User: The target is a nuclear transport factor 2 family protein from Micrococcaceae.

Target sequence: MTQVPLSAAGTLPAAEHRHLIENALALYCLAMDEHDATAAGHLLTDAQLHFKDQPLQTGADAIAGFYAGAFTNPAPTRHLITNLLTQTDGPDITYRATYQRWSLAGTHPACQAIGEYRGRFTPTPERLKWTEHRILQA

Starting minibinder: GLTKDEKRKLKDIKKALKDFKKEFKDLVKKLKDASDDEDREDLIKQIHNAIARFLNTLIAINAEP

Here is the predicted structure of the unmutated complex.
């Protein structure tokens, strides 16, 4: 068996930062599945949100407005995150992950969308701020 | 003629516009009645926030993310 050495070439973030980022993405997916636009706005209060190439208006209310629009015809869903990659970038930590949105509306779960989330967190003395979130829907 | 998807989007846009018009009208009325500078500044921020929220809502309705 060949072991692949993990080196500083990829610049791994501190383990606690990866944990917080993974948890934040889980909370985001819960907000999506609960159709909780207010919770999404709170999570992304400090973030620049992009849908594909389009930057959105910032701030908790504006972000909640985007998700209120997205949830106009809500369906029972499960959002799954896989292949989470986190990397340091100067003072920041970037992430990318594959997401899948599954519908539970029918007799069996069905995949409705596959895409990517990419983004950035910025450490401060008090917390890890979510500063960028990009939705790259396939 | 309009497709089924176009009709749904226009219905959702119409509702979003109606909700925004009501909120905007209420905020402008409060601003006209406000005499305290701090209250007026806060109301102007609320108007800007309402506009920003409405714009993002429209983008989401059109794009169906």
């Amino acid at each position: 068996m060949t072991q692949v050495p993990l080196s500083a070439a990829g610049t791994l973030p501190a383990a606690e930062h990866r944990h917080l980022i993974e948890n934040a993405l889980a909370l985001y997916c819960l907000a999506m599945d609960e159709h909780d636009a207010t919770a999404a706005g709170h999570l992304l209060t400090d973030a620049q949100l992009h849908f594909k190439d389009q930057p959105l208006q910032t701030g908790a209310d504006a972000i909640a407005g985007f998700y209120a629009g997205a949830f106009t015809n809500p369906a029972p869903t499960r959002h799954l995150i896989t292949n989470l990659l986190t990397q340091t970038d100067g003072p920041d930590i970037t992430y990318r992950a594959t997401y899948q949105r599954w519908s539970l509306a029918g007799t069996h779960p069905a995949c409705q969308a596959i895409g990517e989330y990419r983004g950035r967190f910025t450490p401060t003395p008090e917390r890890l701020k979510w500063t960028e979130h990009r939705i790259l829907q396939a | 003629g309009l497709t089924k998807d176009e009709k749904r989007k226009l219905k959702d846009i119409k509702k979003a516009l109606k909700d925004f018009k009501k909120e905007f009208k209420d905020l402008v009325k409060k601003l006209k009645d406000a005499s305290d500078d701090e209250d007026r500044e806060d109301l102007i921020k609320q108007i800007h926030n309402a506009i920003a929220r409405f714009l993002n809502t429209l983008i989401a309705i059109n794009a169906e993310p």

All structures and binding effects discussed here are computed predictions rather than measurements.

The first trial gives the binder p.Arg8Gln, p.Asn49Asp and p.Glu64Pro. Beforehand, Arg8 rests on target Asn73, while Asn49 and Glu64 only graze target Asp61 and Gln137, respectively. What happens?

Expert: The modelled interaction gets much weaker, so the starting design remains the incumbent. The variant cannot be placed reliably on the target. Proline may restrict the binder's terminal loop, but any of the three swaps could be responsible.

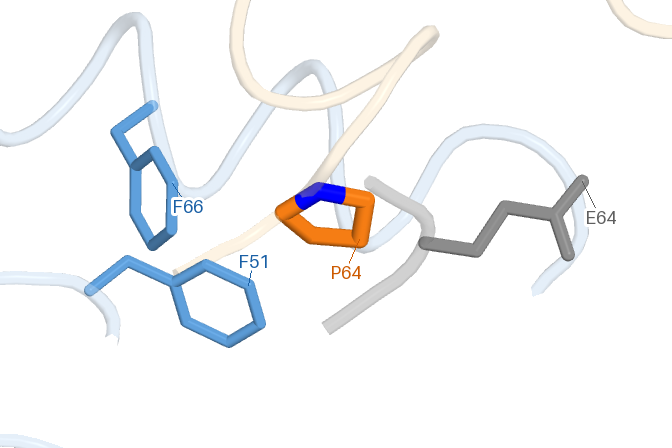
Binder p.Glu64Pro is overlaid on the earlier pose, with the old side chain gray, the new one orange, and target Phe51 and Phe66 blue. Only one of the repeated predictions is pictured each time, with dashes for its possible hydrogen bonds; only those that persist from model to model count as bonds in the text.

User: What about p.Asp12Ala with p.Thr57Met? In the binder's first helix, Asp12 touches target Thr72 and hydrogen-bonds to Asn73. In its second, Thr57 hydrogen-bonds to the backbone of target Gly65.

Expert: The pair comes out ahead in the prediction, and both swaps enter the incumbent. Ala12 still touches target Thr72, and Met57 lies against target Gly65. Both hydrogen bonds disappear, so they may have done little to repay the cost of stripping water from polar side chains.

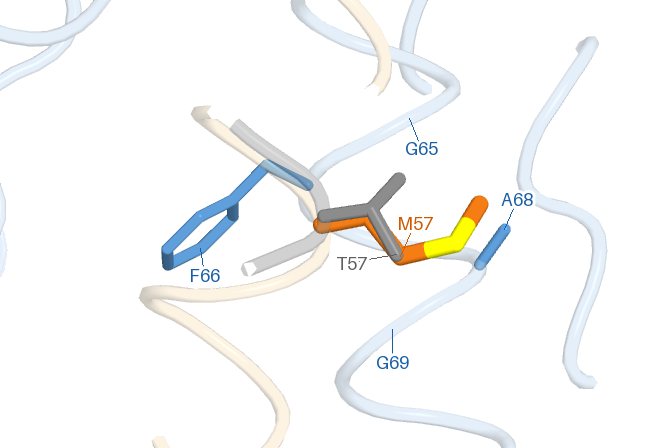
Binder p.Thr57Met is shown with target Gly65, Phe66, Ala68 and Gly69.

User: Next come p.Ala52Arg and p.Asn56Ser, in the second helix. Ala52 touches target Gln57. Asn56 hydrogen-bonds to the backbones of target Gln57 and Ala62, nestling against both and Phe66.

Expert: Predicted affinity is much lower. Arg52 still meets target Gln57, but Ser56 keeps only the Ala62 and Phe66 contacts. Binder Ile59 also leaves target Gln54 and Leu56, although binder Asn49 and Met57 gain contacts. Serine is probably too short to bridge the two backbone sites.

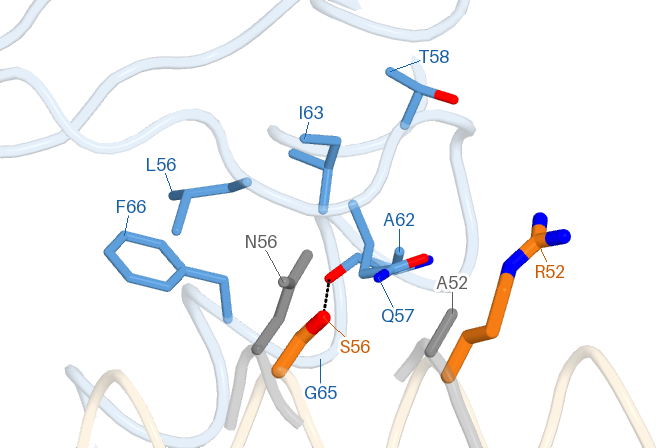
Binder p.Asn56Ser and p.Ala52Arg appear with target residues including Gln57, Ala62 and Phe66.

User: How do p.Ala52Val and p.Ala60Pro fare? Ala52 meets target Gln57, and Ala60, late in the second helix, sits against target Phe66, Gly69 and Ala70.

Expert: They are expected to hurt badly, and no dependable pose emerges. Proline lacks the backbone amide hydrogen that helices use, so it may distort this closely fitted segment. Valine's share is unknown.

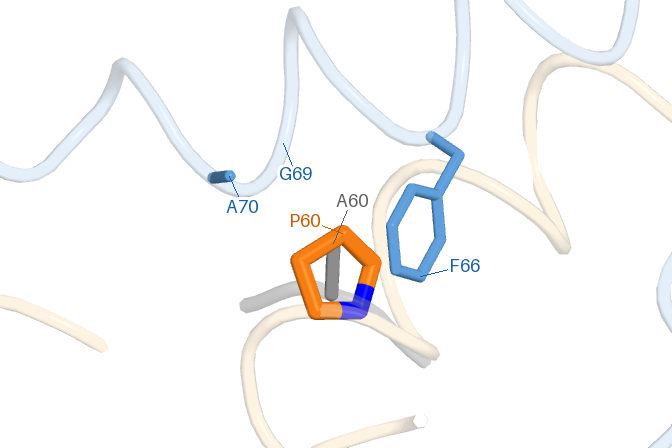
Binder p.Ala60Pro is laid onto the earlier pose beside target Phe66, Gly69 and Ala70.

User: Consider p.Ala12Met, p.Ala60Met and p.Glu64Asp. Ala12 touches target Thr72, Ala60 faces target Phe66, Gly69 and Ala70, and Glu64 brushes target Arg101 and Gln137.

Expert: This trial falls far behind in the prediction. There is no trustworthy pose to inspect, but methionine may be too bulky at binder position 60, where the helix runs close to the target.

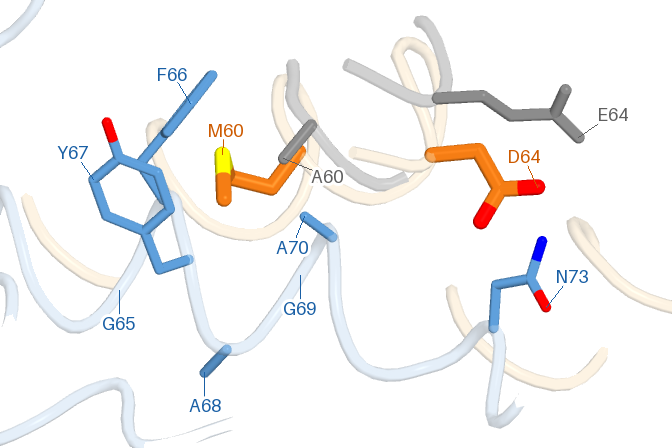
Binder p.Ala60Met and p.Glu64Asp are superimposed on the earlier pose, with target Phe66, Gly69 and Ala70 among the residues drawn.

User: And p.Ala12Ser with p.Ile61Val? Ala12 leans on target Thr72, and Ile61, at the end of the second helix, on target Gly69.

Expert: Together they are predicted to be strongly deleterious. Ser12 only skims target Thr72, and Val61 has no lasting contact. Isoleucine's extra carbon may be needed to reach a glycine, which offers no side chain to meet it.

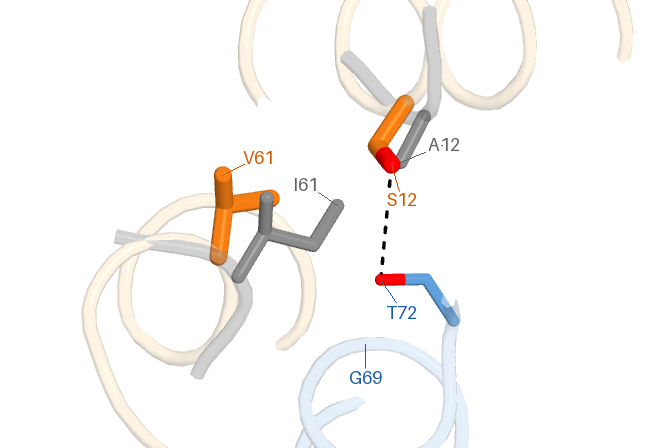
Binder p.Ala12Ser and p.Ile61Val are drawn with target Gly69 and Thr72.

User: What follows from p.Ala52Glu, p.Met57His and p.Ile61Leu? The old residues contact target Gln57, Gly65 and Gly69, respectively.

Expert: The modelled interaction becomes far weaker, and the binder shifts. Glu52 loses contact, His57 hydrogen-bonds to target Thr72 and the Gly69 backbone, and Leu61 meets target Ala70. The first helix gains contacts, but binder Arg53 loses its salt bridge to target Asp61. The new hydrogen bonds apparently cannot compensate for the original fit.

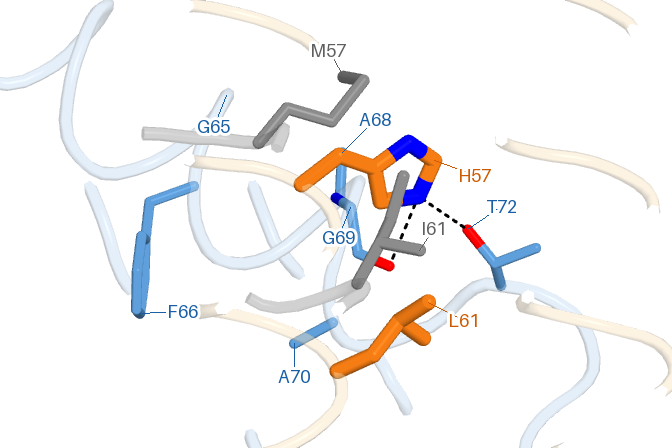
Binder p.Met57His and p.Ile61Leu appear near target Gly65, Gly69, Ala70 and Thr72.

User: Another trial combines p.Ala12His, p.Met57Lys and p.Pro65Val. Ala12 touches target Thr72, Met57 target Gly65, and the terminal Pro65 target Phe51, Phe66 and Ala70.

Expert: Predicted affinity is sharply lower. His12 makes no stable contact, Lys57 moves to target Gly69, and binder Arg8 leaves target Asn73. Val65 keeps proline's contacts and adds target Tyr67 and a backbone hydrogen bond to target His79, while binder Glu64 pairs with target Arg101. Losses along the helices may outweigh gains at the tail.

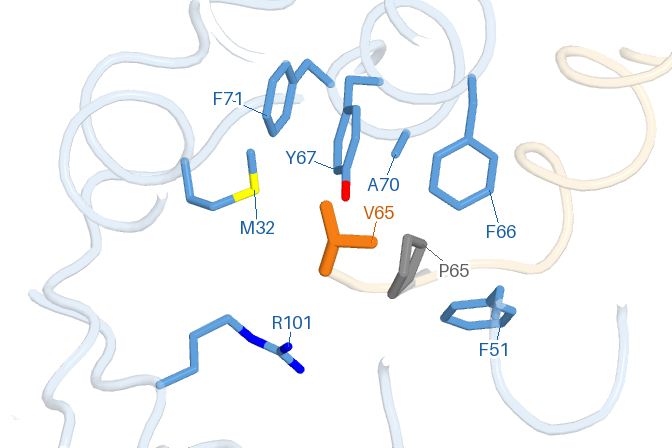
Binder p.Pro65Val is shown among target Met32, Phe51, Phe66, Tyr67 and Ala70.

User: What of p.Arg53Gln and p.Ile61Thr? Arg53, in the second helix, forms the salt bridge with target Asp61 and touches target Gly65. Ile61 covers target Gly69.

Expert: The prediction puts them far behind the incumbent. Gln53 touches target Asp61 without pairing charges, and Thr61 loses contact. Binder Asn56 picks up target Leu56, while binder Arg8 leaves target Asn73. Removing both a charge pair and a nonpolar contact plausibly explains the drop.

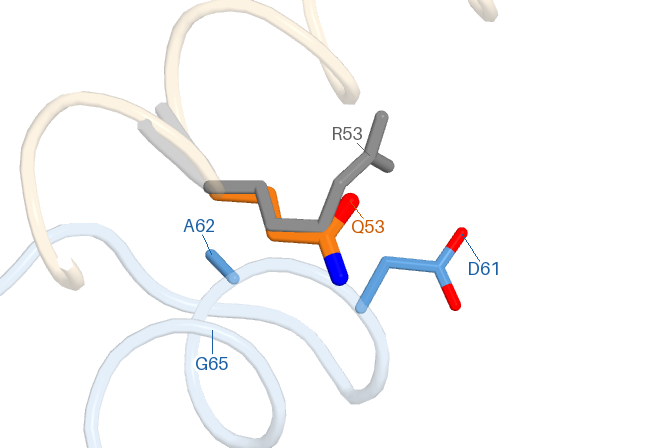
Binder p.Arg53Gln is drawn beside target Asp61, Ala62 and Gly65.

User: Suppose the swaps are p.Asn49Leu, p.Ala52Leu and p.Arg53Ala. Asn49 grazes target Asp61, Ala52 meets target Gln57, and Arg53 contacts target Asp61 and Gly65.

Expert: That set is expected to hurt greatly, and the binder's placement becomes uncertain. Alanine cannot form the salt bridge, and leucines probably suit this polar patch poorly.

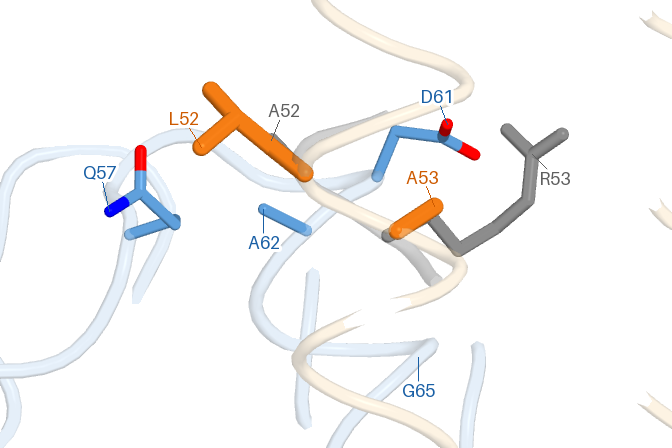
Binder p.Arg53Ala and p.Ala52Leu are overlaid on the earlier pose with target Gln57, Asp61, Ala62 and Gly65.

User: How about p.Arg8Ile and p.Ala12Ser, where the first helix rests on target Asn73 and Thr72, respectively?

Expert: The modelled interaction gets much weaker. Ser12 keeps target Thr72 this time, but Ile8 finds no steady partner. Arginine's reach may matter, though serine, which favors helices less than alanine, has now appeared in two losing variants.

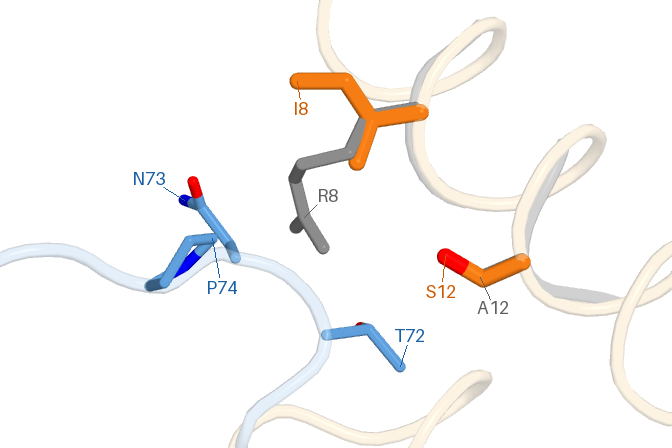
Binder p.Arg8Ile and p.Ala12Ser are shown with target Thr72, Asn73 and Pro74.

User: Now take p.Ala52Gln, p.Asn56Met and p.Pro65Tyr. Ala52 touches target Gln57, Asn56 bridges the target backbone at Gln57 and Ala62, and Pro65 meets target Phe51, Phe66 and Ala70.

Expert: The combination is predicted to be highly deleterious and yields no reliable pose. Methionine cannot reproduce asparagine's hydrogen bonds, and tyrosine may crowd the site around the tail.

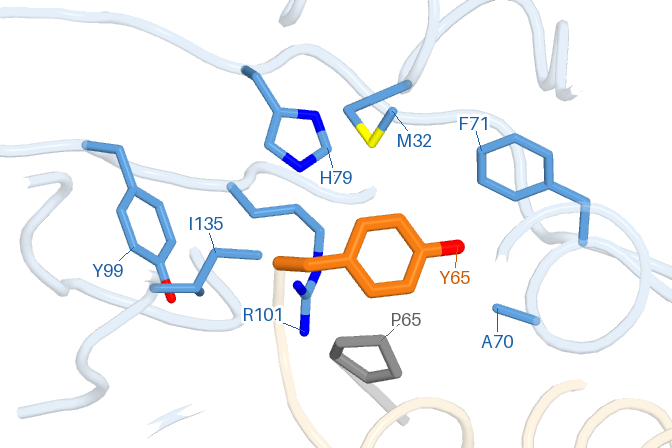
Binder p.Pro65Tyr appears with target residues including Met32, Ala70, His79 and Arg101.

User: What happens with p.Arg8Val, p.Ala52Glu and p.Arg53Ile? Arg8 lies on target Asn73, Ala52 on target Gln57, and Arg53 on target Asp61 and Gly65.

Expert: Predicted affinity is lower, though less drastically than in the earlier losses. Val8 disengages, Glu52 touches target Gln57, and Ile53 touches target Asp61 without a salt bridge. A new hydrogen bond from binder Asn49 to that aspartate may cushion the loss.

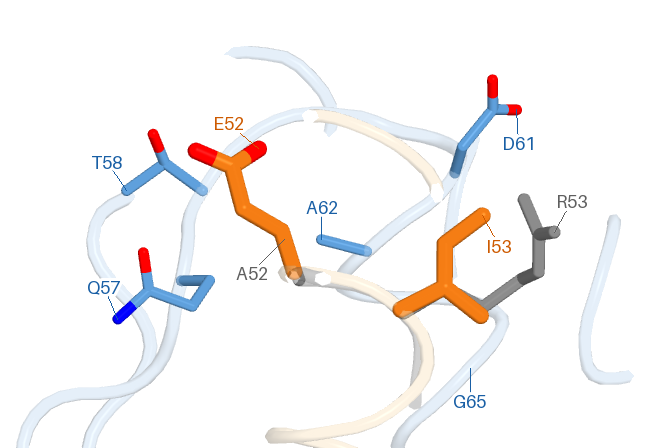
Binder p.Arg53Ile and p.Ala52Glu are drawn near target Gln57, Asp61 and Gly65.

User: Next are p.Asp33Asn, p.Asp37Gly and p.Ala60Gly. Neither aspartate has a steady target contact, while Ala60 sits against target Phe66, Gly69 and Ala70.

Expert: The modelled interaction gets stronger, and all three swaps join the incumbent. Gly60 makes a backbone-to-backbone hydrogen bond with target Ala70. Binder Ile59 and Ala63 gain target Phe66, and binder Glu64 forms a salt bridge with target Arg101. Removing a methyl group may allow a closer approach, consistent with the proline and methionine losses here, although the aspartate swaps could also contribute.

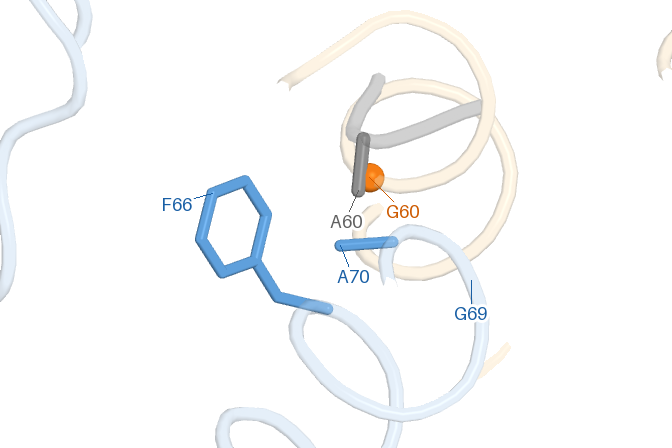
Binder p.Ala60Gly is shown against target Phe66, Gly69 and Ala70.

User: From there, what do p.Arg8Leu and p.Ile59Phe do? Arg8 touches target Asn73, and Ile59, in the second helix, lies against target Leu56 and Phe66.

Expert: They come out far behind in the prediction, with no convincing placement. A rigid aromatic ring may not fit where isoleucine does, and losing Arg8 could add to the cost.

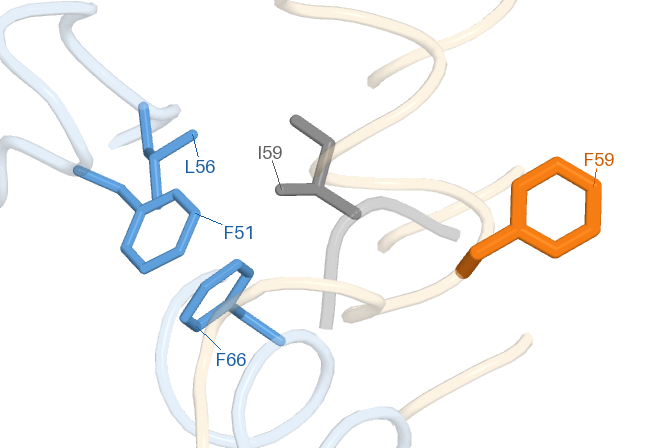
Binder p.Ile59Phe is laid onto the earlier pose beside target Phe51, Leu56 and Phe66.

User: And p.Arg8Glu with p.Asn56Asp? Arg8 meets target Asn73, while Asn56 bonds to the target backbone at Gln57 and Ala62 and touches Phe66.

Expert: These are expected to hurt severely. Glu8 only brushes target Asn73, and Asp56 rests on target Ala62 and Gly65 without either hydrogen bond. Binder Arg53 loses its salt bridge, and binder Pro65 its contact with target Met32. Aspartate resembles asparagine in shape but lacks its donor group, which the target backbone probably needs.

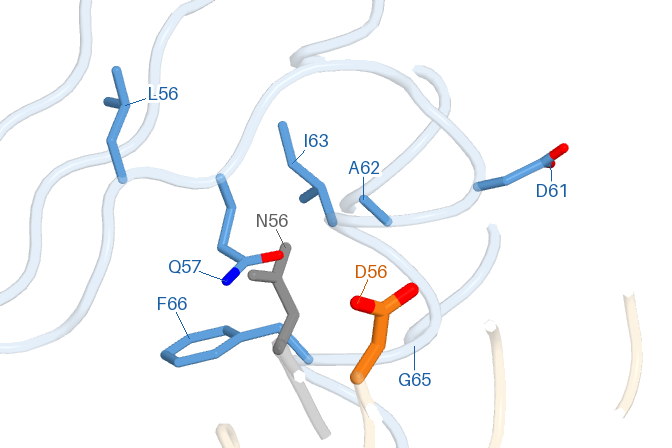
Binder p.Asn56Asp appears with target Gln57, Ala62, Gly65 and Phe66.

User: What about p.Lys30Gln with p.Pro65Val? Lys30, in the first helix, has no lasting target contact. Pro65 now touches target Met32, Phe66, Tyr67 and Ala70, and its backbone hydrogen-bonds to target His79.

Expert: The pair is predicted to be beneficial, and both swaps are carried forward. Gln30 stays out of contact and Val65 keeps the same partners, so the contacts do not explain the gain. Valine's earlier appearance in a losing trial may reflect the swaps that accompanied it.

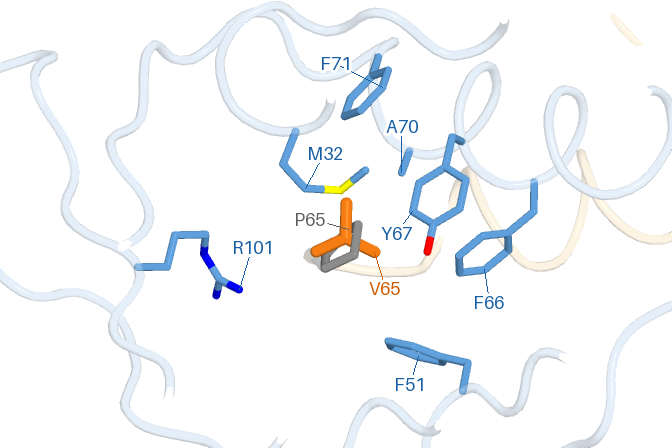
Binder p.Pro65Val is drawn with target Met32, Phe66, Tyr67 and Ala70.

User: How do p.Asn56Asp and p.Glu64Arg fare? Asn56 bridges the target backbone at Gln57 and Ala62, and Glu64 pairs with target Arg101.

Expert: Predicted affinity is far lower. Asp56 again lies on target Ala62 and Gly65 without the hydrogen bonds. Arg64 bonds to target Arg101 through its backbone but brings two positive charges together, and other contacts rearrange. Both the lost bonds and the repulsion probably matter.

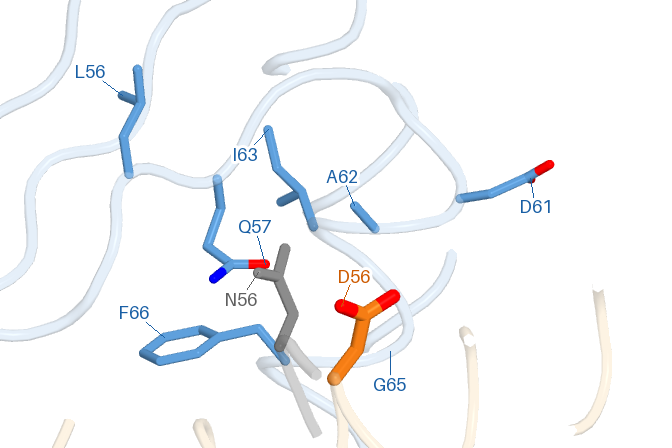
Binder p.Asn56Asp is shown near target Gln57, Asp61, Ala62 and Gly65.

User: Which design is best overall, and what does this target want from a binder?

Expert: The best carries p.Asp12Ala, p.Lys30Gln, p.Asp33Asn, p.Asp37Gly, p.Thr57Met, p.Ala60Gly and p.Pro65Val. It comes out far ahead of the start in the prediction, with a confidently modelled interface.

Final sequence: GLTKDEKRKLKAIKKALKDFKKEFKDLVKQLKNASDGEDREDLIKQIHNAIARFLNMLIGINAEV

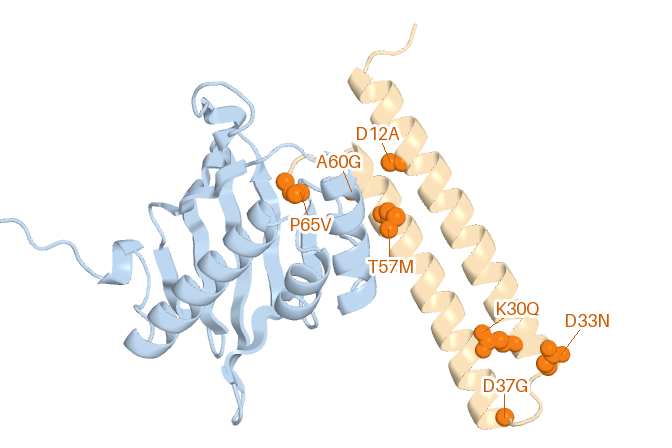
The whole final complex shows the target in pale blue, the binder in pale orange, and side chains that differ from the start as orange spheres.

No swap appears alone, so preferences at individual positions are inferences. The predictions favor a second helix held by two polar anchors: Asn56, whose amide bridges the target backbone at Gln57 and Ala62, and Arg53, whose positive charge meets target Asp61. Around them, they favor a small Ala52, a minimal Gly60 against target Ala70, and well-fitted nonpolar side chains: Met57 on target Gly65, Ile59 on target Leu56 and Phe66, and Ile61 on target Gly69.

In the tail, they favor an acidic Glu64 opposite target Arg101 and a compact nonpolar Val65 among target Met32, Phe66, Tyr67 and Ala70. In the first helix, they favor a long Arg8 and a small Ala12 by target Thr72 and Asn73.

The predictions argue against replacing binder Arg8, Arg53, Asn56 or Ile61, enlarging position 52, placing proline or bulk at 60, adding large aromatic rings at 59 or 65, or putting a positive charge at 64.